# Shaping a minibinder against an Hpt domain

The target is an Hpt domain-containing protein from Enterobacteriaceae, possibly just one domain of it: KPVPREELYRMIAHYLQGKSHNARAMLNEHQLAGDMASVGPEKLRQWVALFKDSALPLLEEIEAARAMNDDVNIKRLAHKLKSGCASLGMTQATEACRELELQPLSDIDIKTIVTQGVTALDAWIAGHPS

The starting design is a minibinder of 83 residues: MLTEEEIKKIIEKLEKIVDKMEEEPISPETVRKLIKKALYLMNETDDPENFRRAAYILFALRGELEYLEEQEEEKKKKKKKKN

The site lies on the target's helices. A hydrophobic patch around target W47, L50 and F51 meets binder M42, F51, L58 and F59, while target K43 hydrogen-bonds to the binder's backbone where helix 2 ends. Further along, binder helix 3 crosses more polar ground, including target Q31, D35, K82, S87 and R98.

All structures and binding changes here are a model's predictions, not experimental observations. Each step makes one or more swaps in the binder and is compared with the incumbent, the best design so far.

## The polar side of the site

Step 1. What does D46T/R62L do? Binder D46, in a loop, only grazes target K43. Binder R62, on helix 3, lies against target Q31 and S87, forms a salt bridge with D35 and hydrogen-bonds to the backbone of S87.

Result: The pair is computed to be strongly unfavorable, and the starting design stays. The model cannot place the variant reliably. Leucine can make neither of arginine's polar bonds, which makes R62L the likelier cause, though this step cannot separate the swaps.

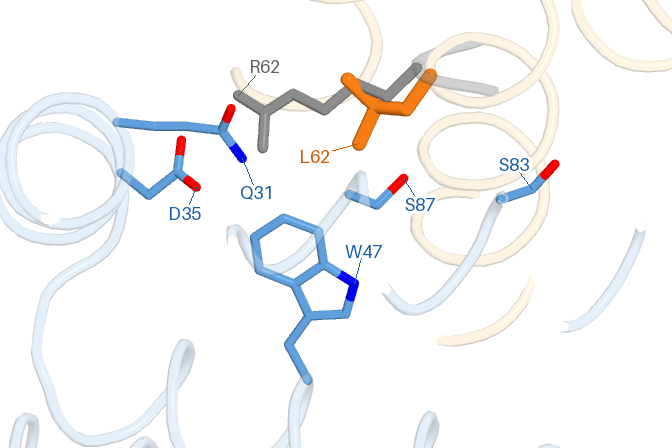
R62L laid onto the earlier pose near target Q31, D35 and S87, with the old side chain gray, the new one orange and target residues blue. The close-ups each come from a single predicted structure, whose polar contacts are dashed; a bond that most other predictions lack is treated as absent in the text.

Step 2. How does E70H fare, given that binder E70 on helix 3 forms a salt bridge with target K82?

Result: This swap is computed to be favorable and joins the incumbent. H70 rests against target R98. Binder E66 takes over the bridge to K82 and gains contact with target A86, while binder L39 reaches target S38. The gain may come from adding a ring against arginine while K82 still finds an acidic partner.

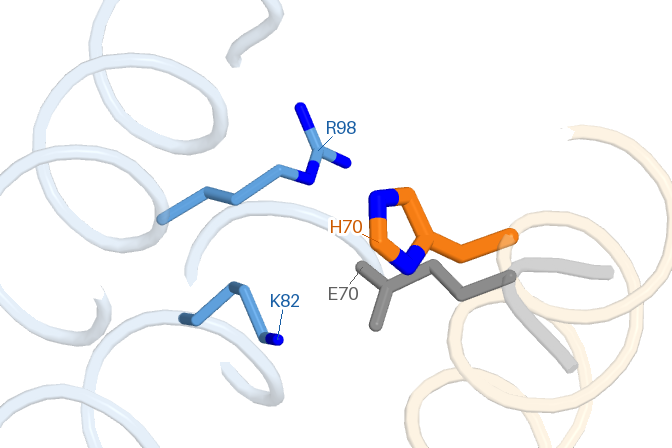
E70H with target K82 and R98.

## The end of helix 2 and its neighbors

Step 3. What follows from N43D? Binder N43 sits against target S38 and V39, and its backbone hydrogen-bonds to target K43.

Result: The change is computed to be strongly unfavorable, with no dependable pose, and is dropped. Aspartate is nearly the same shape as asparagine, so the trouble is probably chemical: a charge is costly to tuck against a valine.

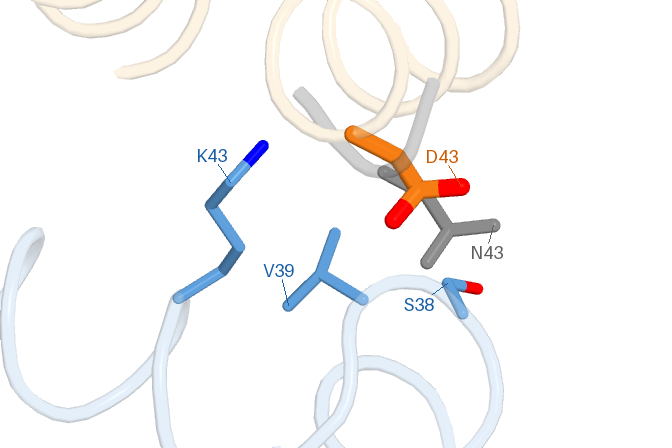
N43D with target S38, V39 and K43.

Step 4. What about L39F/L58K? Binder L39 on helix 2 touches target S38, and binder L58 on helix 3 leans on target W47.

Result: Together they are computed to be strongly unfavorable, so neither is kept. The binder adopts a different pose, with F39 against target S38 and W47, and K58 forming a salt bridge with D35 and a hydrogen bond to the S87 backbone. Lysine may be pulling away from the tryptophan toward polar partners, but the bulkier F39 could also drive the shift.

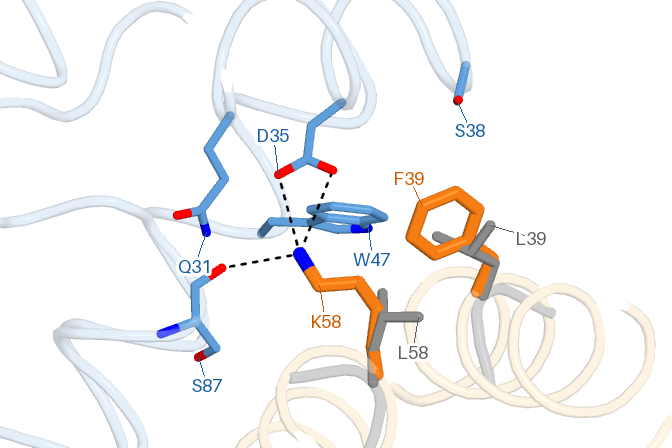
L39F/L58K, with the old binder laid onto the new pose, near target D35, S38, W47 and S87.

## The edges of the interface

Step 5. Does K75R matter, when binder K75, far along helix 3, has no lasting contact with the target?

Result: It is computed to be neutral, and the incumbent stands. R75 finds no partner either, so one positive side chain simply replaces another away from the site.

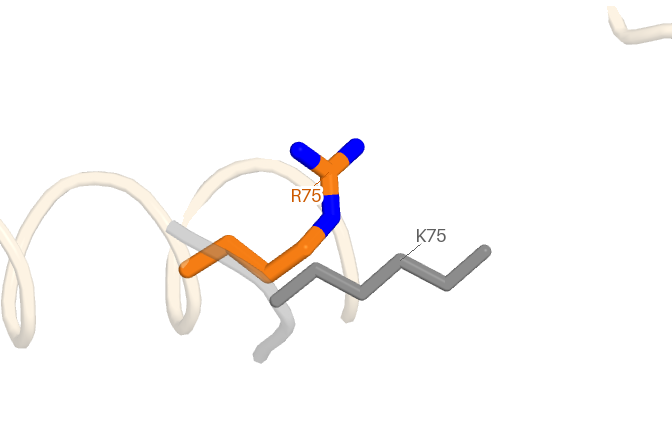
K75R, with no target residue close enough to draw.

Step 6. What happens with D46R, where the binder's loop aspartate just brushes target K43?

Result: Reversing the charge is computed to be neutral and is not adopted. R46 makes no persistent contact. This tolerance suggests that D46 contributes little, and points further toward R62L as the problem in step 1.

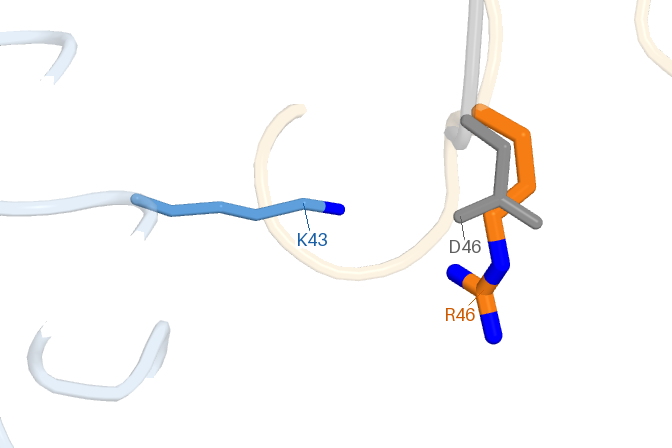
D46R with target K43.

## Helix 3 around target S87

Step 7. How does R62I compare? Binder R62 still touches target Q31 and bonds to D35 and S87.

Result: On its own, this swap is computed to be strongly unfavorable and is discarded. No convincing pose emerges. Like leucine, isoleucine offers only hydrocarbon, and it would probably cover polar target groups without replacing their hydrogen bonds to water.

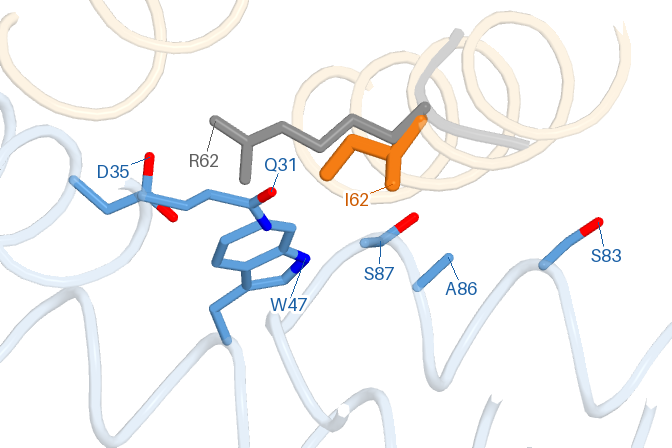
R62I laid onto the earlier pose, near target Q31, D35 and S87.

Step 8. What comes of G63F? Binder G63 makes only faint contact with target S83 and S87.

Result: Phenylalanine here is computed to be strongly unfavorable, leaving the pose uncertain, so glycine stays. The helices probably pass too closely to admit a ring. A residue with few contacts can still matter by leaving room.

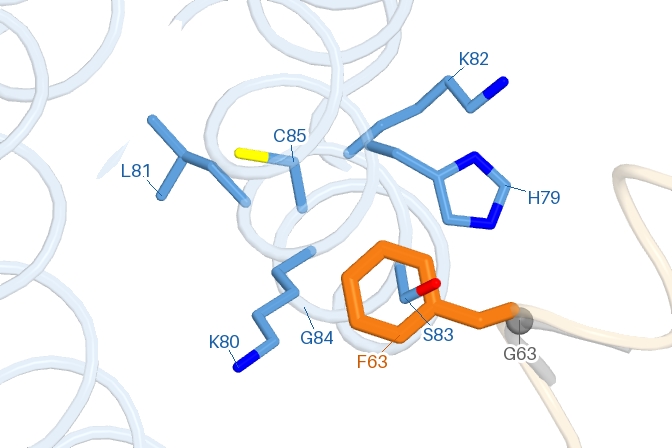
G63F laid onto the earlier pose, beside the target stretch from H79 to C85.

Step 9. What is the effect of F59Y/R62H? Binder F59 nestles among target W47, F51, G84, S87 and L88, with a backbone hydrogen bond to S87. Binder R62 has its contacts with target Q31, D35 and S87.

Result: The combination is computed to be neutral and does not displace the incumbent. Y59 touches target F51, S83, G84 and S87, while H62 touches Q31, A86 and S87. The D35 salt bridge and the hydrogen bonds to S87 disappear. Elsewhere, binder L39 gains target W47, binder M42 gains target V39, and binder E66 loses target A86.

The salt bridge thus seems dispensable, at least alongside Y59. Histidine may be tolerated where leucine and isoleucine are not because it remains polar.

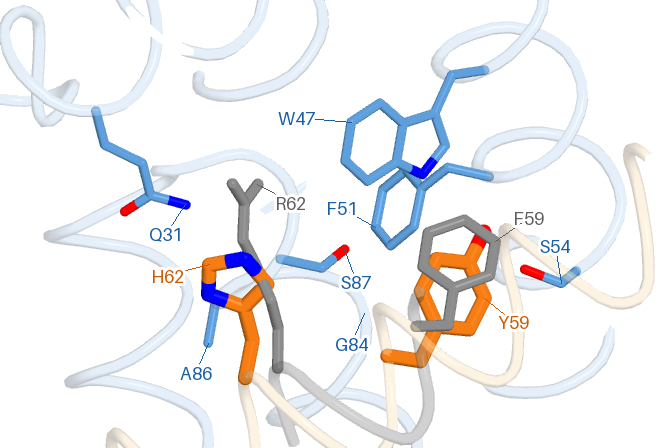
F59Y/R62H with target Q31, W47, F51, G84, A86 and S87.

Step 10. Where does N43Y/G63L lead? Binder N43 adjoins target S38, V39 and K43, and binder G63 skims target S83 and S87.

Result: These swaps are computed to be strongly unfavorable and are set aside, the model finding no trustworthy placement. Either could be responsible. Leucine may crowd position 63 as phenylalanine seems to, and position 43 may need a side chain that is compact as well as uncharged.

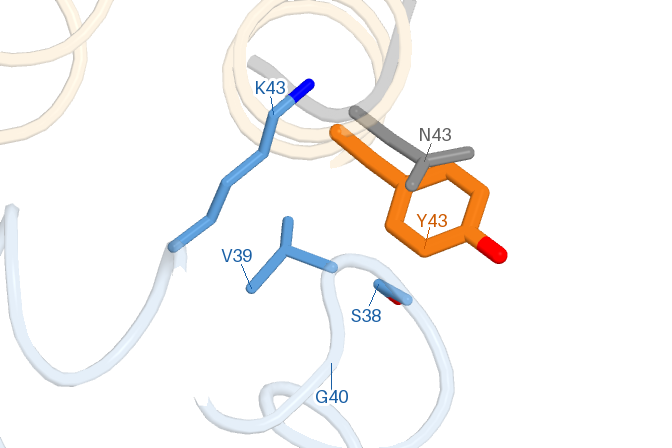
N43Y laid onto the earlier pose, near target S38, V39 and K43.

## Helix 3 along target W47 and beyond

Step 11. What does L58I/Y67D bring? Binder L58 rests on target W47, while binder Y67 has no consistent contact with the target.

Result: The pair is computed to be favorable, and both swaps enter the incumbent. I58 stays on W47, and D67 forms a salt bridge with target K82, which binder E66 gives up. Binder L39 moves from target S38 to W47, binder M42 gains target V39, and binder F59 loses its backbone hydrogen bond to target S87.

Turning an idle tyrosine into a partner for lysine is a plausible benefit, as is a better fit around the tryptophan. Neither swap is tested alone, so the credit cannot be divided.

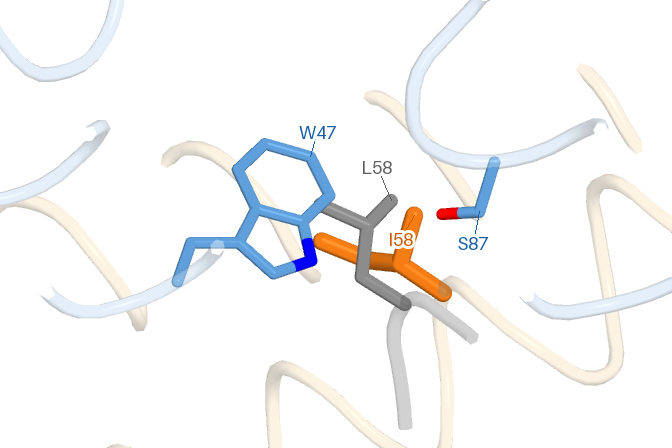
L58I with target W47 and S87.

Step 12. How does the design respond to F51K? Binder F51, early in helix 3, lies against target K43, Q46, W47 and L50.

Result: Lysine is computed to be strongly unfavorable and is not retained. The model no longer settles on a pose. The likely reason is that a positive charge lands on a largely hydrophobic patch, next to the target's own positive K43.

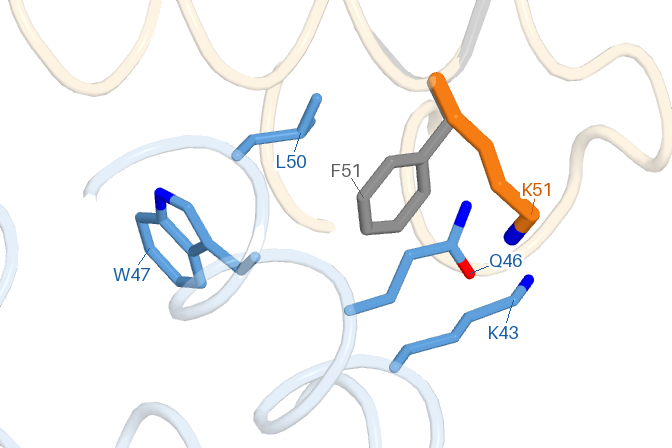
F51K laid onto the earlier pose, near target K43, Q46, W47 and L50.

Step 13. And F51M, replacing the same binder ring against target K43, Q46, W47 and L50?

Result: Methionine is computed to be neutral, so phenylalanine remains. M51 reaches all the same target residues. Taken with the lysine variant, this suggests that the position needs hydrophobic bulk but not necessarily a ring.

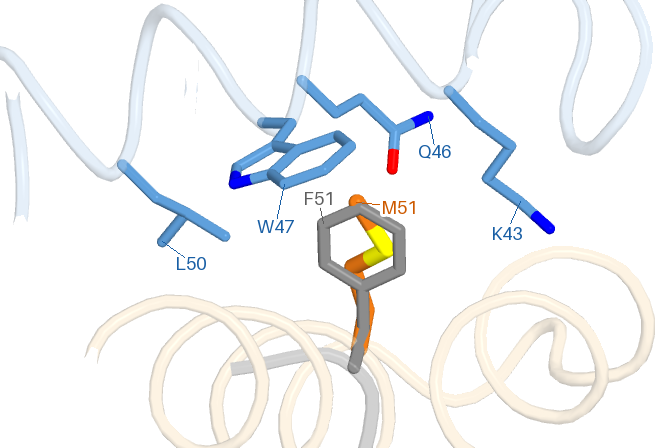
F51M with target K43, Q46, W47 and L50.

Step 14. What does A55V change, given that binder A55 scarcely reaches target W47 and L50?

Result: The swap is computed to be favorable and is carried forward. V55 sits firmly against both residues, although binder F59 loses contact with target W47 and binder M42 with target V39. Valine's extra methyl groups probably fill a gap over the hydrophobic patch.

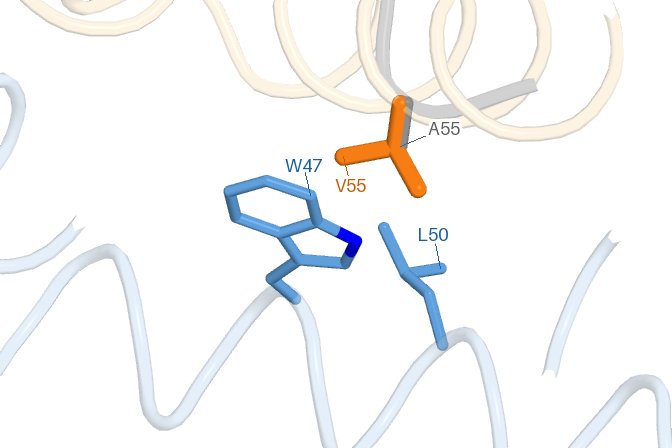
A55V with target W47 and L50.

Step 15. What about F59A, now that binder F59 lies against target F51, G84 and S87?

Result: Removing the ring is computed to be neutral, and the incumbent keeps F59. A59 only grazes target S83 and S87. Binder M42 regains target V39, and binder R52 loses target L50. The contacts do not explain why so large a cut costs so little, though V55 may already supply enough packing nearby.

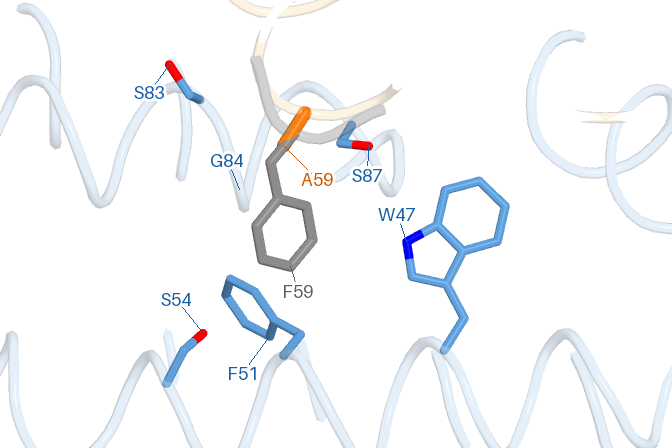
F59A with target W47, F51, S83, G84 and S87.

## The periphery of helix 3

Step 16. Does K75R/K81P have an effect? Neither of these binder lysines holds a contact with the target.

Result: The two are computed to be neutral together and are left out. R75 and P81 also stay clear of the target. Proline disrupts helices, but so near the end of the chain it probably disturbs little.

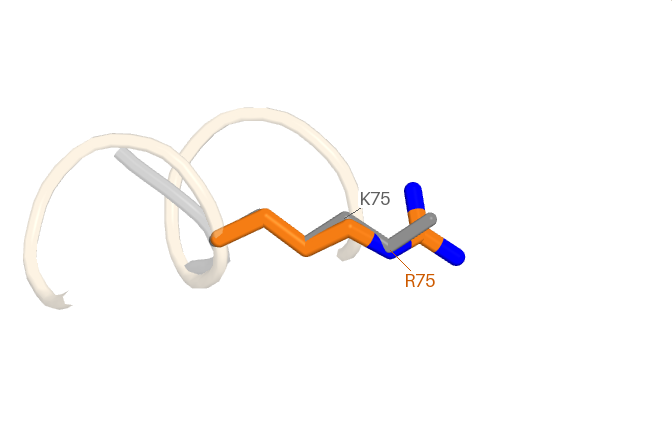
K75R, with no target residue within drawing range.

Step 17. How does Y56V fare, where binder Y56 lightly touches target S54?

Result: Valine is computed to be neutral here, leaving the incumbent unchanged. V56 has no regular target contact, so the tyrosine's glancing touch appears to add little.

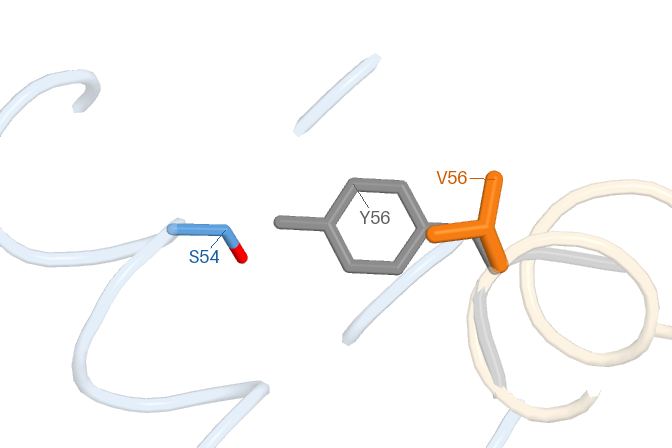
Y56V with target S54.

Step 18. What does K82N do? This is the binder's own K82, near its C-terminus, which makes no sustained contact with the target.

Result: The swap is computed to be neutral and is not taken up. N82 is equally uninvolved, consistent with a tail that lies outside the interface.

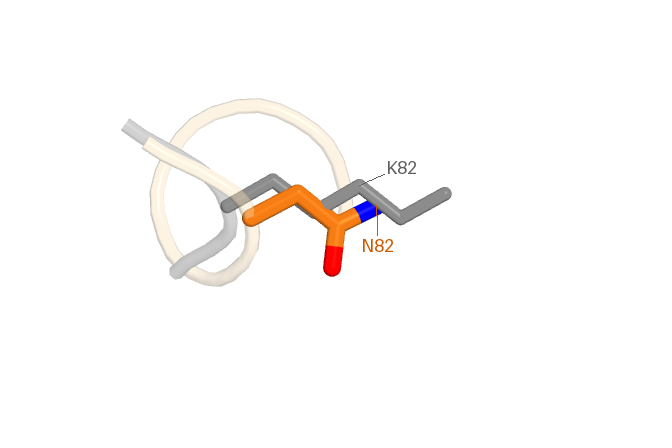
K82N, with no target residue near enough to show.

## What the target asks of a binder

The best design is the incumbent from step 14, carrying A55V/L58I/Y67D/E70H: MLTEEEIKKIIEKLEKIVDKMEEEPISPETVRKLIKKALYLMNETDDPENFRRAVYIIFALRGELEDLEHQEEEKKKKKKKKN

Its predicted binding is far better than that of the start, and the model is confident in its interface.

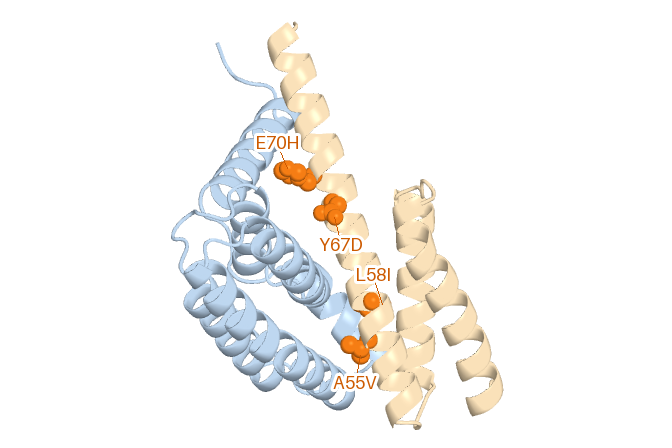
The whole final complex, with the target pale blue, the binder pale orange and side chains that differ from the start as orange spheres.

The predictions favor a well-filled hydrophobic surface over target W47 and L50. Binder L39, M42, F51, V55 and I58 provide it. Position 51 accepts phenylalanine or methionine, and valine outperforms alanine at 55. Binder position 59 is more forgiving than its contacts suggest.

Around that patch, they favor keeping the compact, neutral binder N43 beside the backbone hydrogen bonds to target K43, and glycine at binder position 63. Binder position 62 suits a polar residue facing target Q31, D35 and S87: arginine, or histidine when tested with Y59. At the basic end of the site, the favored arrangement has binder E66 and H70 against target R98, and binder D67 paired with target K82.

The predictions argue against lysine at binder position 51, aspartate at 43, aliphatic residues at 62 and bulk at 63, as well as the combination L39F/L58K. The swaps tried at binder positions 56, 75, 81 and 82, and arginine at 46, make little computed difference.